# Fitting a nanobody to an isochorismatase-like domain-containing protein

This site on an isochorismatase-like domain-containing protein posed a mixed chemical problem. Built largely of loops, it set polar side chains and backbone groups beside hydrophobic ones, so a binder had to bury greasy surface while compensating polar groups for the water they lost.

Target sequence: MTKQALIIIDIQNDYFKGGNMELFKPEATLENVLQLEQRFKKDNQPILYIQHINEDSNAGFFIEGTEGVELRKELNPSEKDDIIVKHYPNSFLDTNLQSKLKELDAEQLVICGMMTHMCIDSTTRAAAELGYQPILIEDATATRSLEYSENKVNAEQVQTSFIAALQAFAQVESTNTFLK

Starting nanobody (VHH): EVQLVESGGGLVQPGGSLRLSCAASGVTVGDYVTGWFRQAPGKGREFVATHGADENDGRTNYADSVKGRFTISRDNAGNSVYLQMNSLRAEDTAVYYCLFLDLRNSGSFNPPGYWGQGTQVTVSS

The two are predicted to dock like this:
């Protein structure tokens, strides 16, 4: 009844082992993202892949022309699936995401990907403000430890904090609950 | 004060080798993602290679144009990063810059990096 679109945000090599911005347990998150991808493909529901590219000459990760910027090879976009390039944390900013969602008549966004505290946070809030009633799949997101001044917050605490706050903007579910 | 000093550039024949060095002070190289970029006359700064921080097992990445010819390495004891350049070609002529990037504050949208002043590599007969 409600028309859903899956949004897979920034599942790119630099976030994985050996990348320039490796996250906490990114492979476990990828496994859940792939389950969501498989379900939406099986049900012939739309999937949008977001790729972040840093074009700044001072960039340290997601550098255009590197293996680090490429989507994970385990993802399986078809020719009809959109891959949307972005340059800011908010997937809607200066992209064609909203026009693509209107073409698909999407009413609700199912959001997964990386990083929980940055692109996921920014995109989820924007989706809510635009009326897309987001569902955030908490265990299909990943983050890393953060430090402010001398205060270090480990990745699990960062994850919990941002998911707790994002409940104000999105329905939060686990992969297993969503896929029931 | 963070300072990065590149050295090892120079004039070399096609097919030759050079080893670039980037000596760091004011930082511990293992805490940083480190790398090399280059800029040929009239062109933008091009990615060459990166070496991950210690927490990332130091994984390396290379631009397609240099794979198999260039090797990035890091010496934690000497607080330095190296670029071994083999089988050099005329198109490798550029100013080479080292980069140190602190990703521990990944809350920043585009965290700034520390750059060296550059070292010239010229590949010519």
């Amino acid at each position: 009844m409600t028309k859903q679109a899956l949004i897979i945000i920034d599942i790119q090599n630099d976030y994985f082992k050996g990348g320039n911005m490796e996250l906490f347990k990114p492979e476990a998150t990828l496994e859940n993202v792939l389950q969501l991808e498989q379900r939406f493909k099986k049900d012939n529901q739309p999937i949008l892949y977001i790729q972040h590219i840093n074009e700044d000459s001072n960039a340290g990760f997601f550098i255009e022309g590197t293996e680090g910027v490429e989507l994970r090879k385990e993802l399986n976009p078809s020719e009809k699936d959109d891959i949307i390039v972005k340059h800011y944390p908010n997937s809607f900013l200066d992209t064609n995401l909203q026009s693509k969602l209107k073409e698909l008549d999407a009413e609700q966004l199912v959001i997964c990907g990386m990083m929980t505290h940055m692109c996921i946070d920014s995109t989820t809030r924007a989706a809510a403000e635009l009326g897309y009633q987001p569902i955030l799949i908490e265990d299909a997101t990943a983050t890393r430890s953060l430090e402010y001044s001398e205060n270090k917050v480990n990745a699990e605490q960062v994850q919990t904090s941002f998911i707790a706050a994002l409940q104000a903007f999105a329905q939060v579910e686990s992969t297993n609950t969503f896929l029931k | 004060e963070v300072q990065l000093v590149e050295s090892g550039g120079g004039l070399v024949q096609p097919g030759g080798s050079l080893r670039l060095s980037c000596a760091a002070s004011g930082v511990t190289v293992g805490d940083y993602v480190t790398g090399w970029f280059r800029q040929a006359p009239g062109k933008g700064r091009e990615f060459v290679a990166t070496h991950g921080a210690d927490e990332n097992d130091g994984r390396t990445n290379y631009a397609d144009s240099v794979k198999g010819r260039f090797t990035i390495s890091r010496d934690n004891a000497g607080n330095s990063v190296y670029l071994q350049m083999n089988s050099l070609r005329a198109e490798d002529t550029a100013v080479y810059y080292c980069l140190f990037l602190d990703l521990r504050n990944s809350g920043s949208f585009n965290p700034p990096g520390y750059w060296g002043q550059g070292t010239q590599v010229t590949v010519s007969s």

Nothing here was measured; every structure and outcome was a computed prediction. Residues are numbered sequentially along each chain, without an antibody numbering scheme, and all substitutions were in the binder.

## Step 1: R59Y/S106A/F109W

In CDR2, Arg59 lay against target Lys17 and Gly18. In CDR3, Ser106 contacted target Met21, His117 and Arg144, while Phe109 met target His52, Tyr88 and Pro89. The substitutions were predicted to hinder binding, leaving the starting design as the incumbent. No reliable pose emerged, and no single change could be blamed.

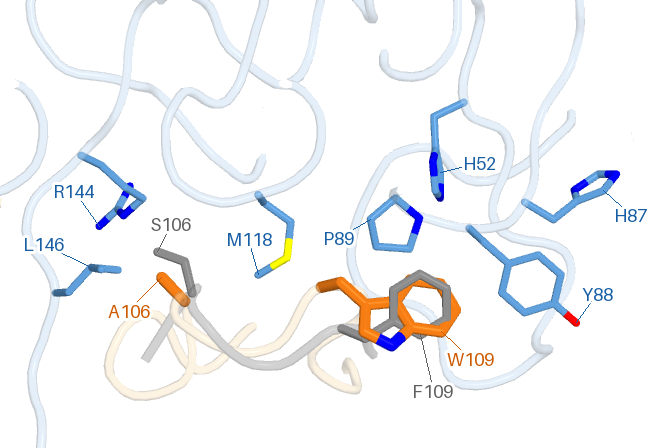
S106A and F109W near target His52, Pro89 and Arg144, with old side chains gray, new ones orange and target residues blue. The close-ups each come from a single predicted structure, whose polar contacts are dashed; only those that persist from model to model count as bonds in the text.

## Step 2: N56P/G107Y

Asn56 in CDR2 hydrogen-bonded to target Glu22, and Gly107 in CDR3 grazed target His117, Met118 and Leu146. The modelled interaction suffered. The variant could not be placed confidently; proline's rigidity or tyrosine's bulk may have disturbed a loop.

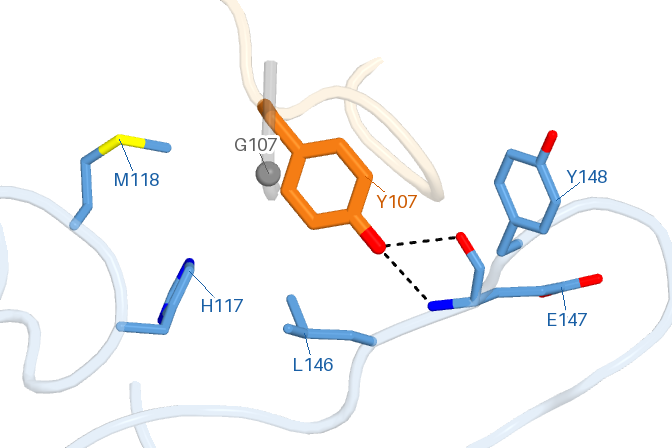
G107Y beside target His117, Met118 and Leu146.

## Step 3: T50E/D57E

These CDR2 residues made only faint contact, Thr50 with target Asn20 and Asp57 with target Lys17. In predicted binding, the variant was superior to the incumbent and replaced it.

Binder Glu50 hydrogen-bonded to target Asn20, and binder Glu57 rested on target Lys17, suggesting that longer side chains bridged gaps. The pose also shifted, adding contacts with target Ser57, Asn58 and Thr66 but losing others, including binder Glu55's salt bridge to target Arg144.

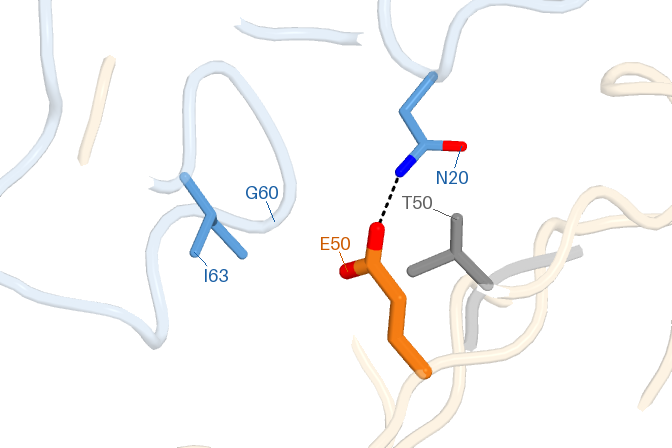
T50E with target Asn20, Gly60 and Ile63.

## Step 4: E55Y/N56S/L101V

In CDR2, Glu55 now only brushed target Arg144, while Asn56 bonded to the target's Gly19 backbone and touched its Asn20. Leu101 in CDR3 leaned on target Asn58. The variant won on computed binding and became the incumbent.

Binder Tyr55 settled on target Asn20, binder Val101 met target Gly60, and binder Ser56 kept only glancing contacts. Binder Arg59 also gained a salt bridge to target Glu67. The shorter valine may have allowed closer seating, although this step could not apportion credit.

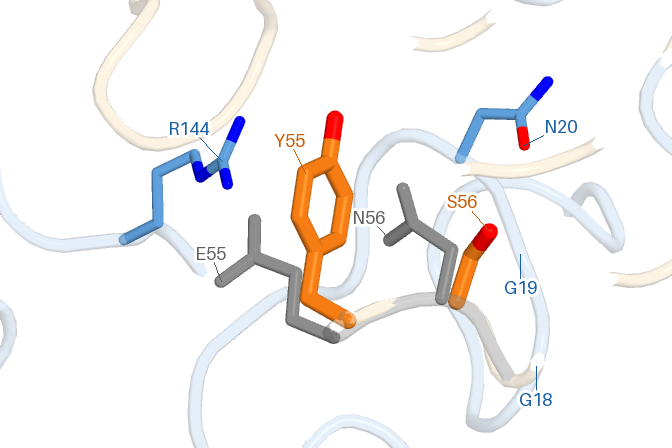
E55Y and N56S near target Gly18, Gly19, Asn20 and Arg144.

## Step 5: R104H/F109Y

In CDR3, the Arg104 backbone bonded to target Arg144, and Phe109 nestled among target His52, Phe61, Pro89, Met118 and Cys119. The pair greatly hindered predicted binding. No dependable pose resulted. Burying a hydroxyl in that largely nonpolar pocket was a plausible cost, but the histidine could also have contributed.

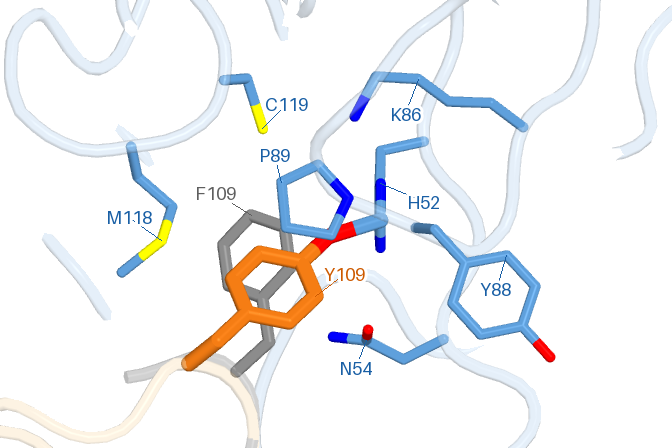
F109Y among target His52, Pro89, Met118 and Cys119.

## Step 6: G113A

Gly113, late in CDR3, scarcely reached target Asn58. The computed interaction benefited, and the alanine was carried forward. It packed against target Asn58, as binder Pro111 now did too. The added methyl group probably filled a small gap and may have steadied the loop.

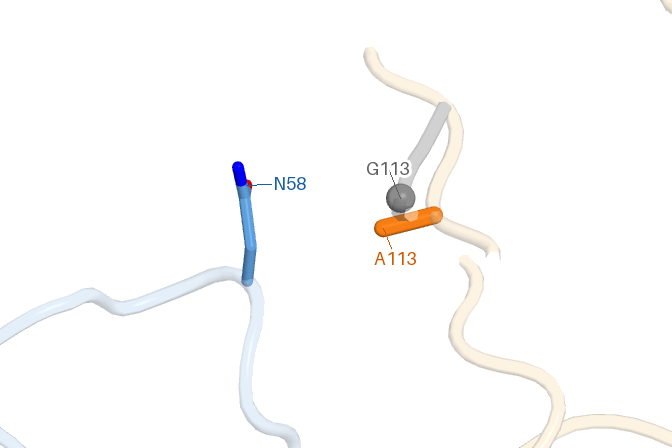
G113A beside target Asn58.

## Step 7: P111N

Pro111 in CDR3 rested on target Asn58 and Ala59. Asparagine left predicted binding about on par with the incumbent, which stayed. The new residue hydrogen-bonded to the target's Ala59 backbone, while binder Trp115 lost its bond to target Asn58. These and other small gains and losses apparently cancelled.

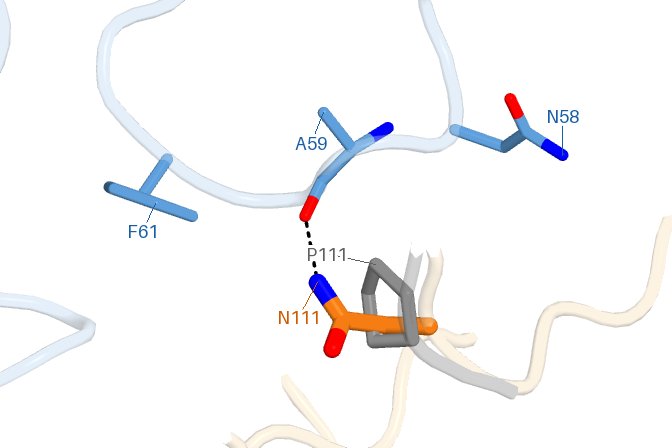
P111N with target Asn58, Ala59 and Phe61.

## Step 8: L99I/L103E/F109Y

Within CDR3, Leu99 skimmed target Ser57 and Asn58, Leu103 lay against target Asn20, Met21, Gly60 and Phe61, and Phe109 occupied its pocket. Against the incumbent, the variant lost heavily on predicted binding. Its pose was uncertain. Adding polarity at two hydrophobic contacts was a likely cause, though neither change was isolated.

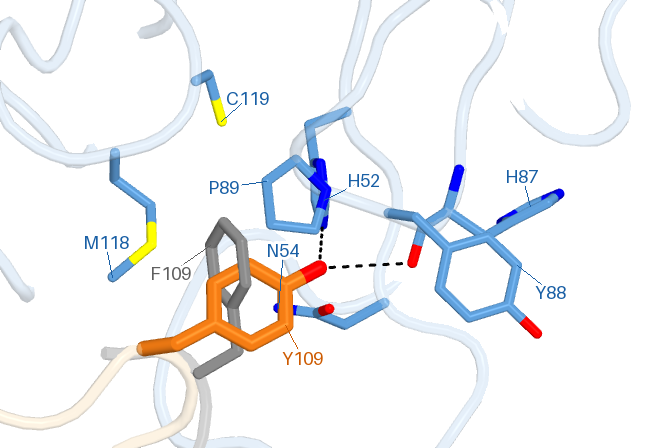
F109Y near target His52, Tyr88, Pro89 and Met118.

## Step 9: P111I

Isoleucine replaced the CDR3 proline that sat on target Asn58 and Ala59. This was predicted to hinder binding severely. The new side chain only grazed those residues and target Phe61, and binder Tyr55 lost its hold on target Asn20. Since asparagine had been tolerated, isoleucine's branching next to the backbone seemed a likelier problem than the loss of proline.

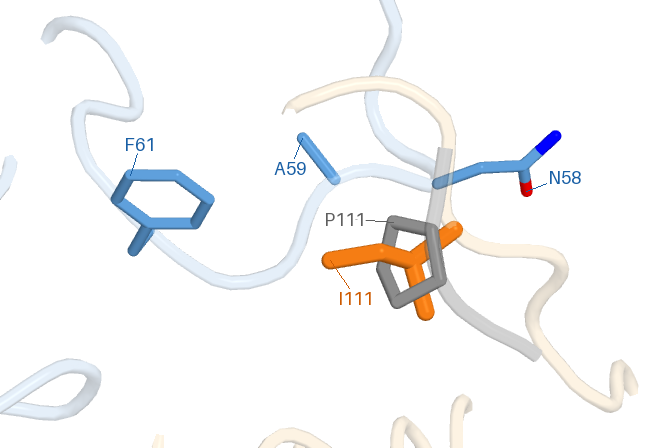
P111I with target Asn58, Ala59 and Phe61.

## Step 10: E50D

Glu50 in CDR2, hydrogen-bonded to target Asn20, was shortened by one methylene. The modelled interaction suffered. Aspartate kept the bond, but binder Tyr55 and Asn61 lost packing on target Asn20 and Glu67, respectively. Holding that bond with a shorter reach may have pulled neighbours out of position.

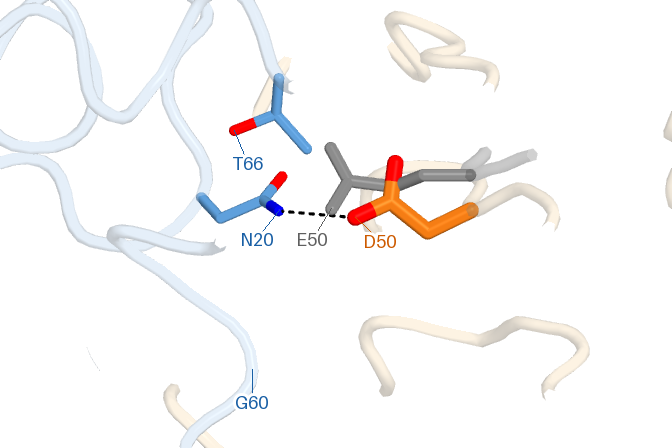
E50D near target Asn20, Gly60 and Thr66.

## Step 11: L99M

Leu99, at the base of CDR3, lightly touched target Ser57 and Asn58. Methionine made the design inferior in predicted binding. It brushed only target Ser57, while binder Tyr55, Val101 and Pro111 each lost packing. The leucine may therefore have supported the binder's shape despite making little contact itself.

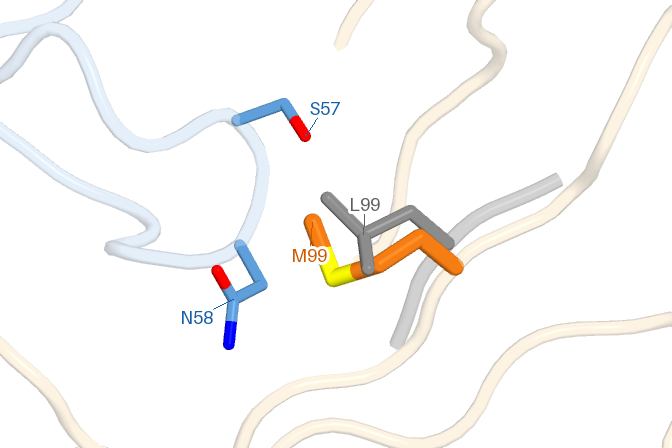
L99M beside target Ser57 and Asn58.

## Step 12: R59S/L103D/P111S

Arg59 in CDR2 now formed a salt bridge with target Asp14 and bonded to the target's Gly18 backbone. In CDR3, Leu103 covered the patch around target Met21 and Phe61, and Pro111 met target Asn58 and Ala59. The variant lost by a wide margin on computed binding. No trustworthy pose was found; removing the salt bridge and charging a hydrophobic contact were both plausible causes.

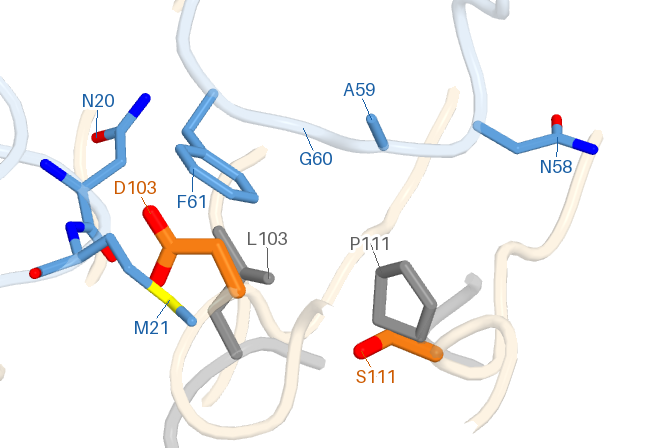
L103D and P111S, laid onto the earlier design's pose, near target Met21, Asn58 and Phe61.

## Step 13: G30S/S56Y

Gly30 in CDR1 had no consistent target contact, and Ser56 in CDR2 skimmed target Gly18, Gly19 and Asn20. Together the substitutions strongly hindered predicted binding.

Binder Ser30 still found no steady partner. Binder Tyr56 packed against target Gly18, Asn20 and Glu22, but neighbouring Tyr55 lost both its packing and its hydrogen bond to target Asn20. The two rings may have competed for space, although an effect of G30S could not be excluded.

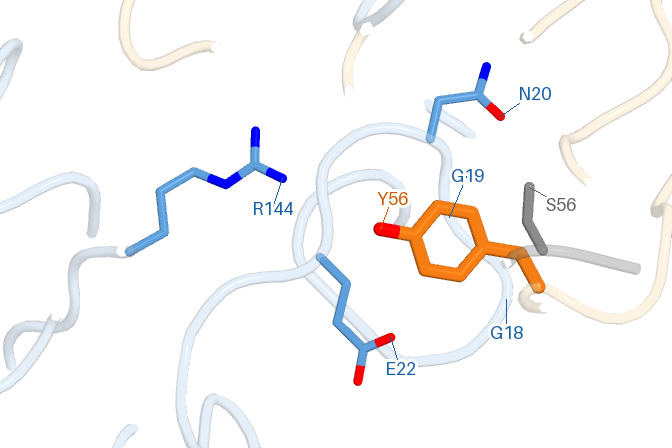
S56Y near target Gly18, Asn20 and Glu22.

## Step 14: V101L/G107S

In CDR3, Val101 sat against target Asn58 and Gly60, and the Gly107 backbone bonded to target His117. The predicted interaction suffered greatly. Serine kept that bond and added contact with target Leu146, but leucine missed target Gly60, and binder Tyr55, Asn61 and Pro111 lost contacts. Either enlargement might have unseated the binder.

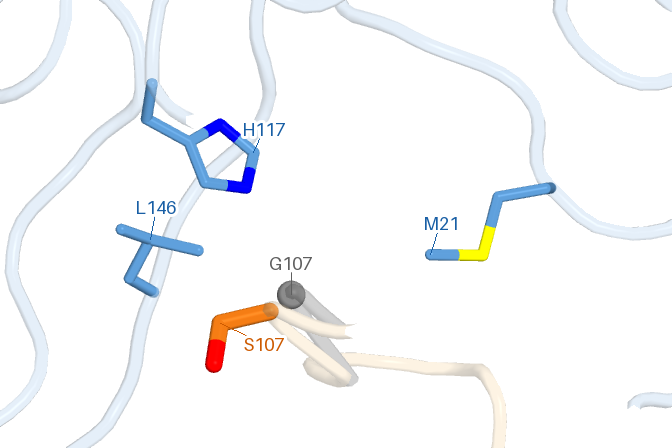
G107S with target Met21, His117 and Leu146.

## Step 15: V101L

Here the CDR3 valine touching target Asn58 and Gly60 was changed alone. The variant was far inferior to the incumbent in computed binding. Leucine retained only target Asn58, while binder Pro111, Ala113 and Trp115 lost packing on that stretch. The extra carbon probably wedged the surfaces apart, which could explain the previous step without implicating G107S.

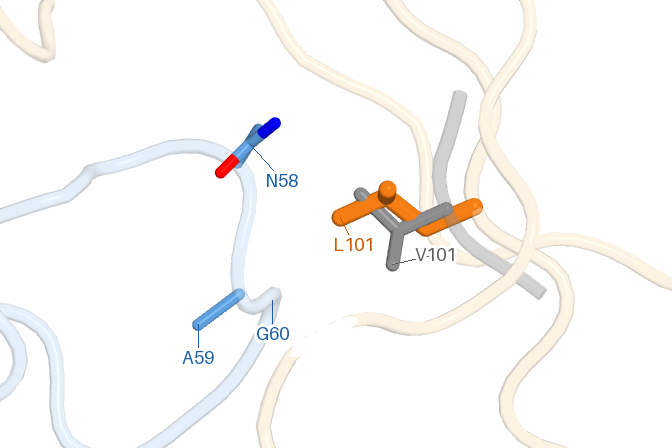
V101L beside target Asn58, Ala59 and Gly60.

## Step 16: L103N

Leu103 in CDR3 contacted target Asn20, Met21, Gly60 and Phe61, and its backbone bonded to target Arg144. Against the incumbent, asparagine lost on predicted binding. It kept the target Met21 and Arg144 contacts and gained hydrogen bonds to the target's Ala59 and Gly60 backbone. These apparently did not repay the reduced packing and the loss of binder Tyr55's bond to target Asn20.

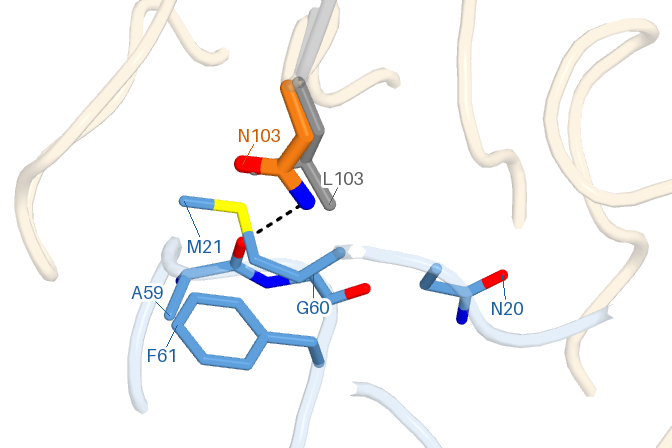
L103N among target Met21, Ala59, Gly60 and Phe61.

## Step 17: S56N

Ser56 in CDR2, in light contact with target Gly18, Gly19 and Asn20, reverted to asparagine. The change was predicted to be roughly binding-neutral, so the incumbent stayed. Asparagine hydrogen-bonded to all three residues, perhaps only replacing bonds otherwise made with water.

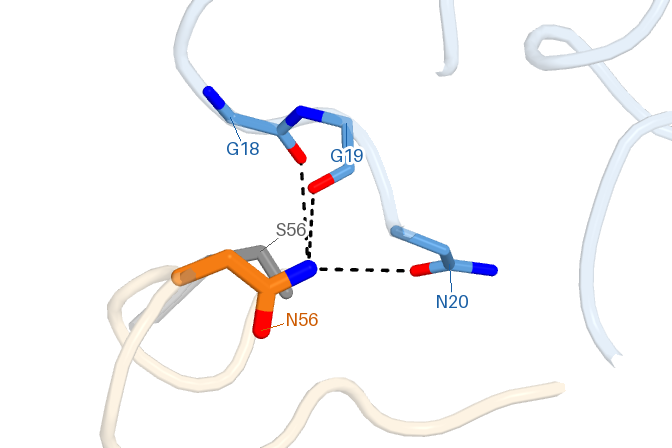
S56N with target Gly18, Gly19 and Asn20.

## The resulting design

The best design carried T50E/E55Y/N56S/D57E/L101V/G113A, from steps 3, 4 and 6. Its predicted binding was far better than the starting nanobody's, and its interface was modelled with confidence.

Final sequence: EVQLVESGGGLVQPGGSLRLSCAASGVTVGDYVTGWFRQAPGKGREFVAEHGADYSEGRTNYADSVKGRFTISRDNAGNSVYLQMNSLRAEDTAVYYCLFVDLRNSGSFNPPAYWGQGTQVTVSS

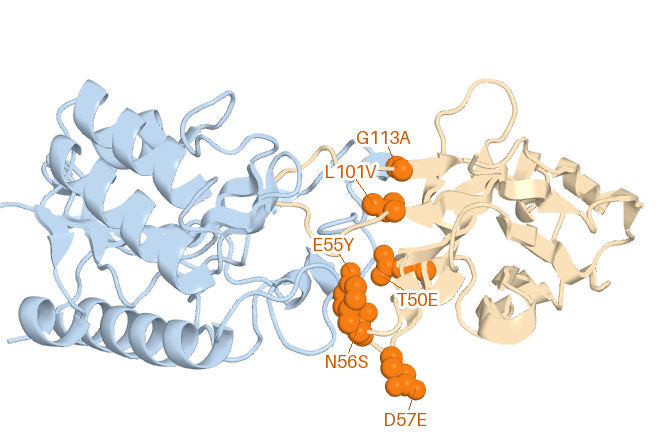
The final complex, with the target pale blue, the binder pale orange and side chains that differ from the start as orange spheres.

## What this target wanted

The predictions favored compact nonpolar side chains facing target Asn58 to Gly60: valine over leucine at binder position 101 and alanine over glycine at 113, with leucine preferred to methionine at 99. Around target Asn20, they favored the reach of binder Glu50 and the hydrophobic bulk of binder Leu103. Binder Tyr55 was never tested alone, but many setbacks weakened its contact there.

The modelled interface also rested on binder Phe109 in the pocket by target Pro89 and Met118, binder Arg59 opposite target Asp14, and CDR3 backbone bonds to target His117 and Arg144. Framework Phe37, Phe47 and Trp115 added aromatic packing. Every variant altering binder position 59 or 109 fared worse, though always alongside other substitutions.

Binder position 56 accepted serine or asparagine, and 111 accepted proline or asparagine. The predictions argued against isoleucine at 111, polar residues at 103 and, less certainly, tyrosine at 56 or 109. Overall, they favored preserving close fit across the interface over adding local hydrogen bonds.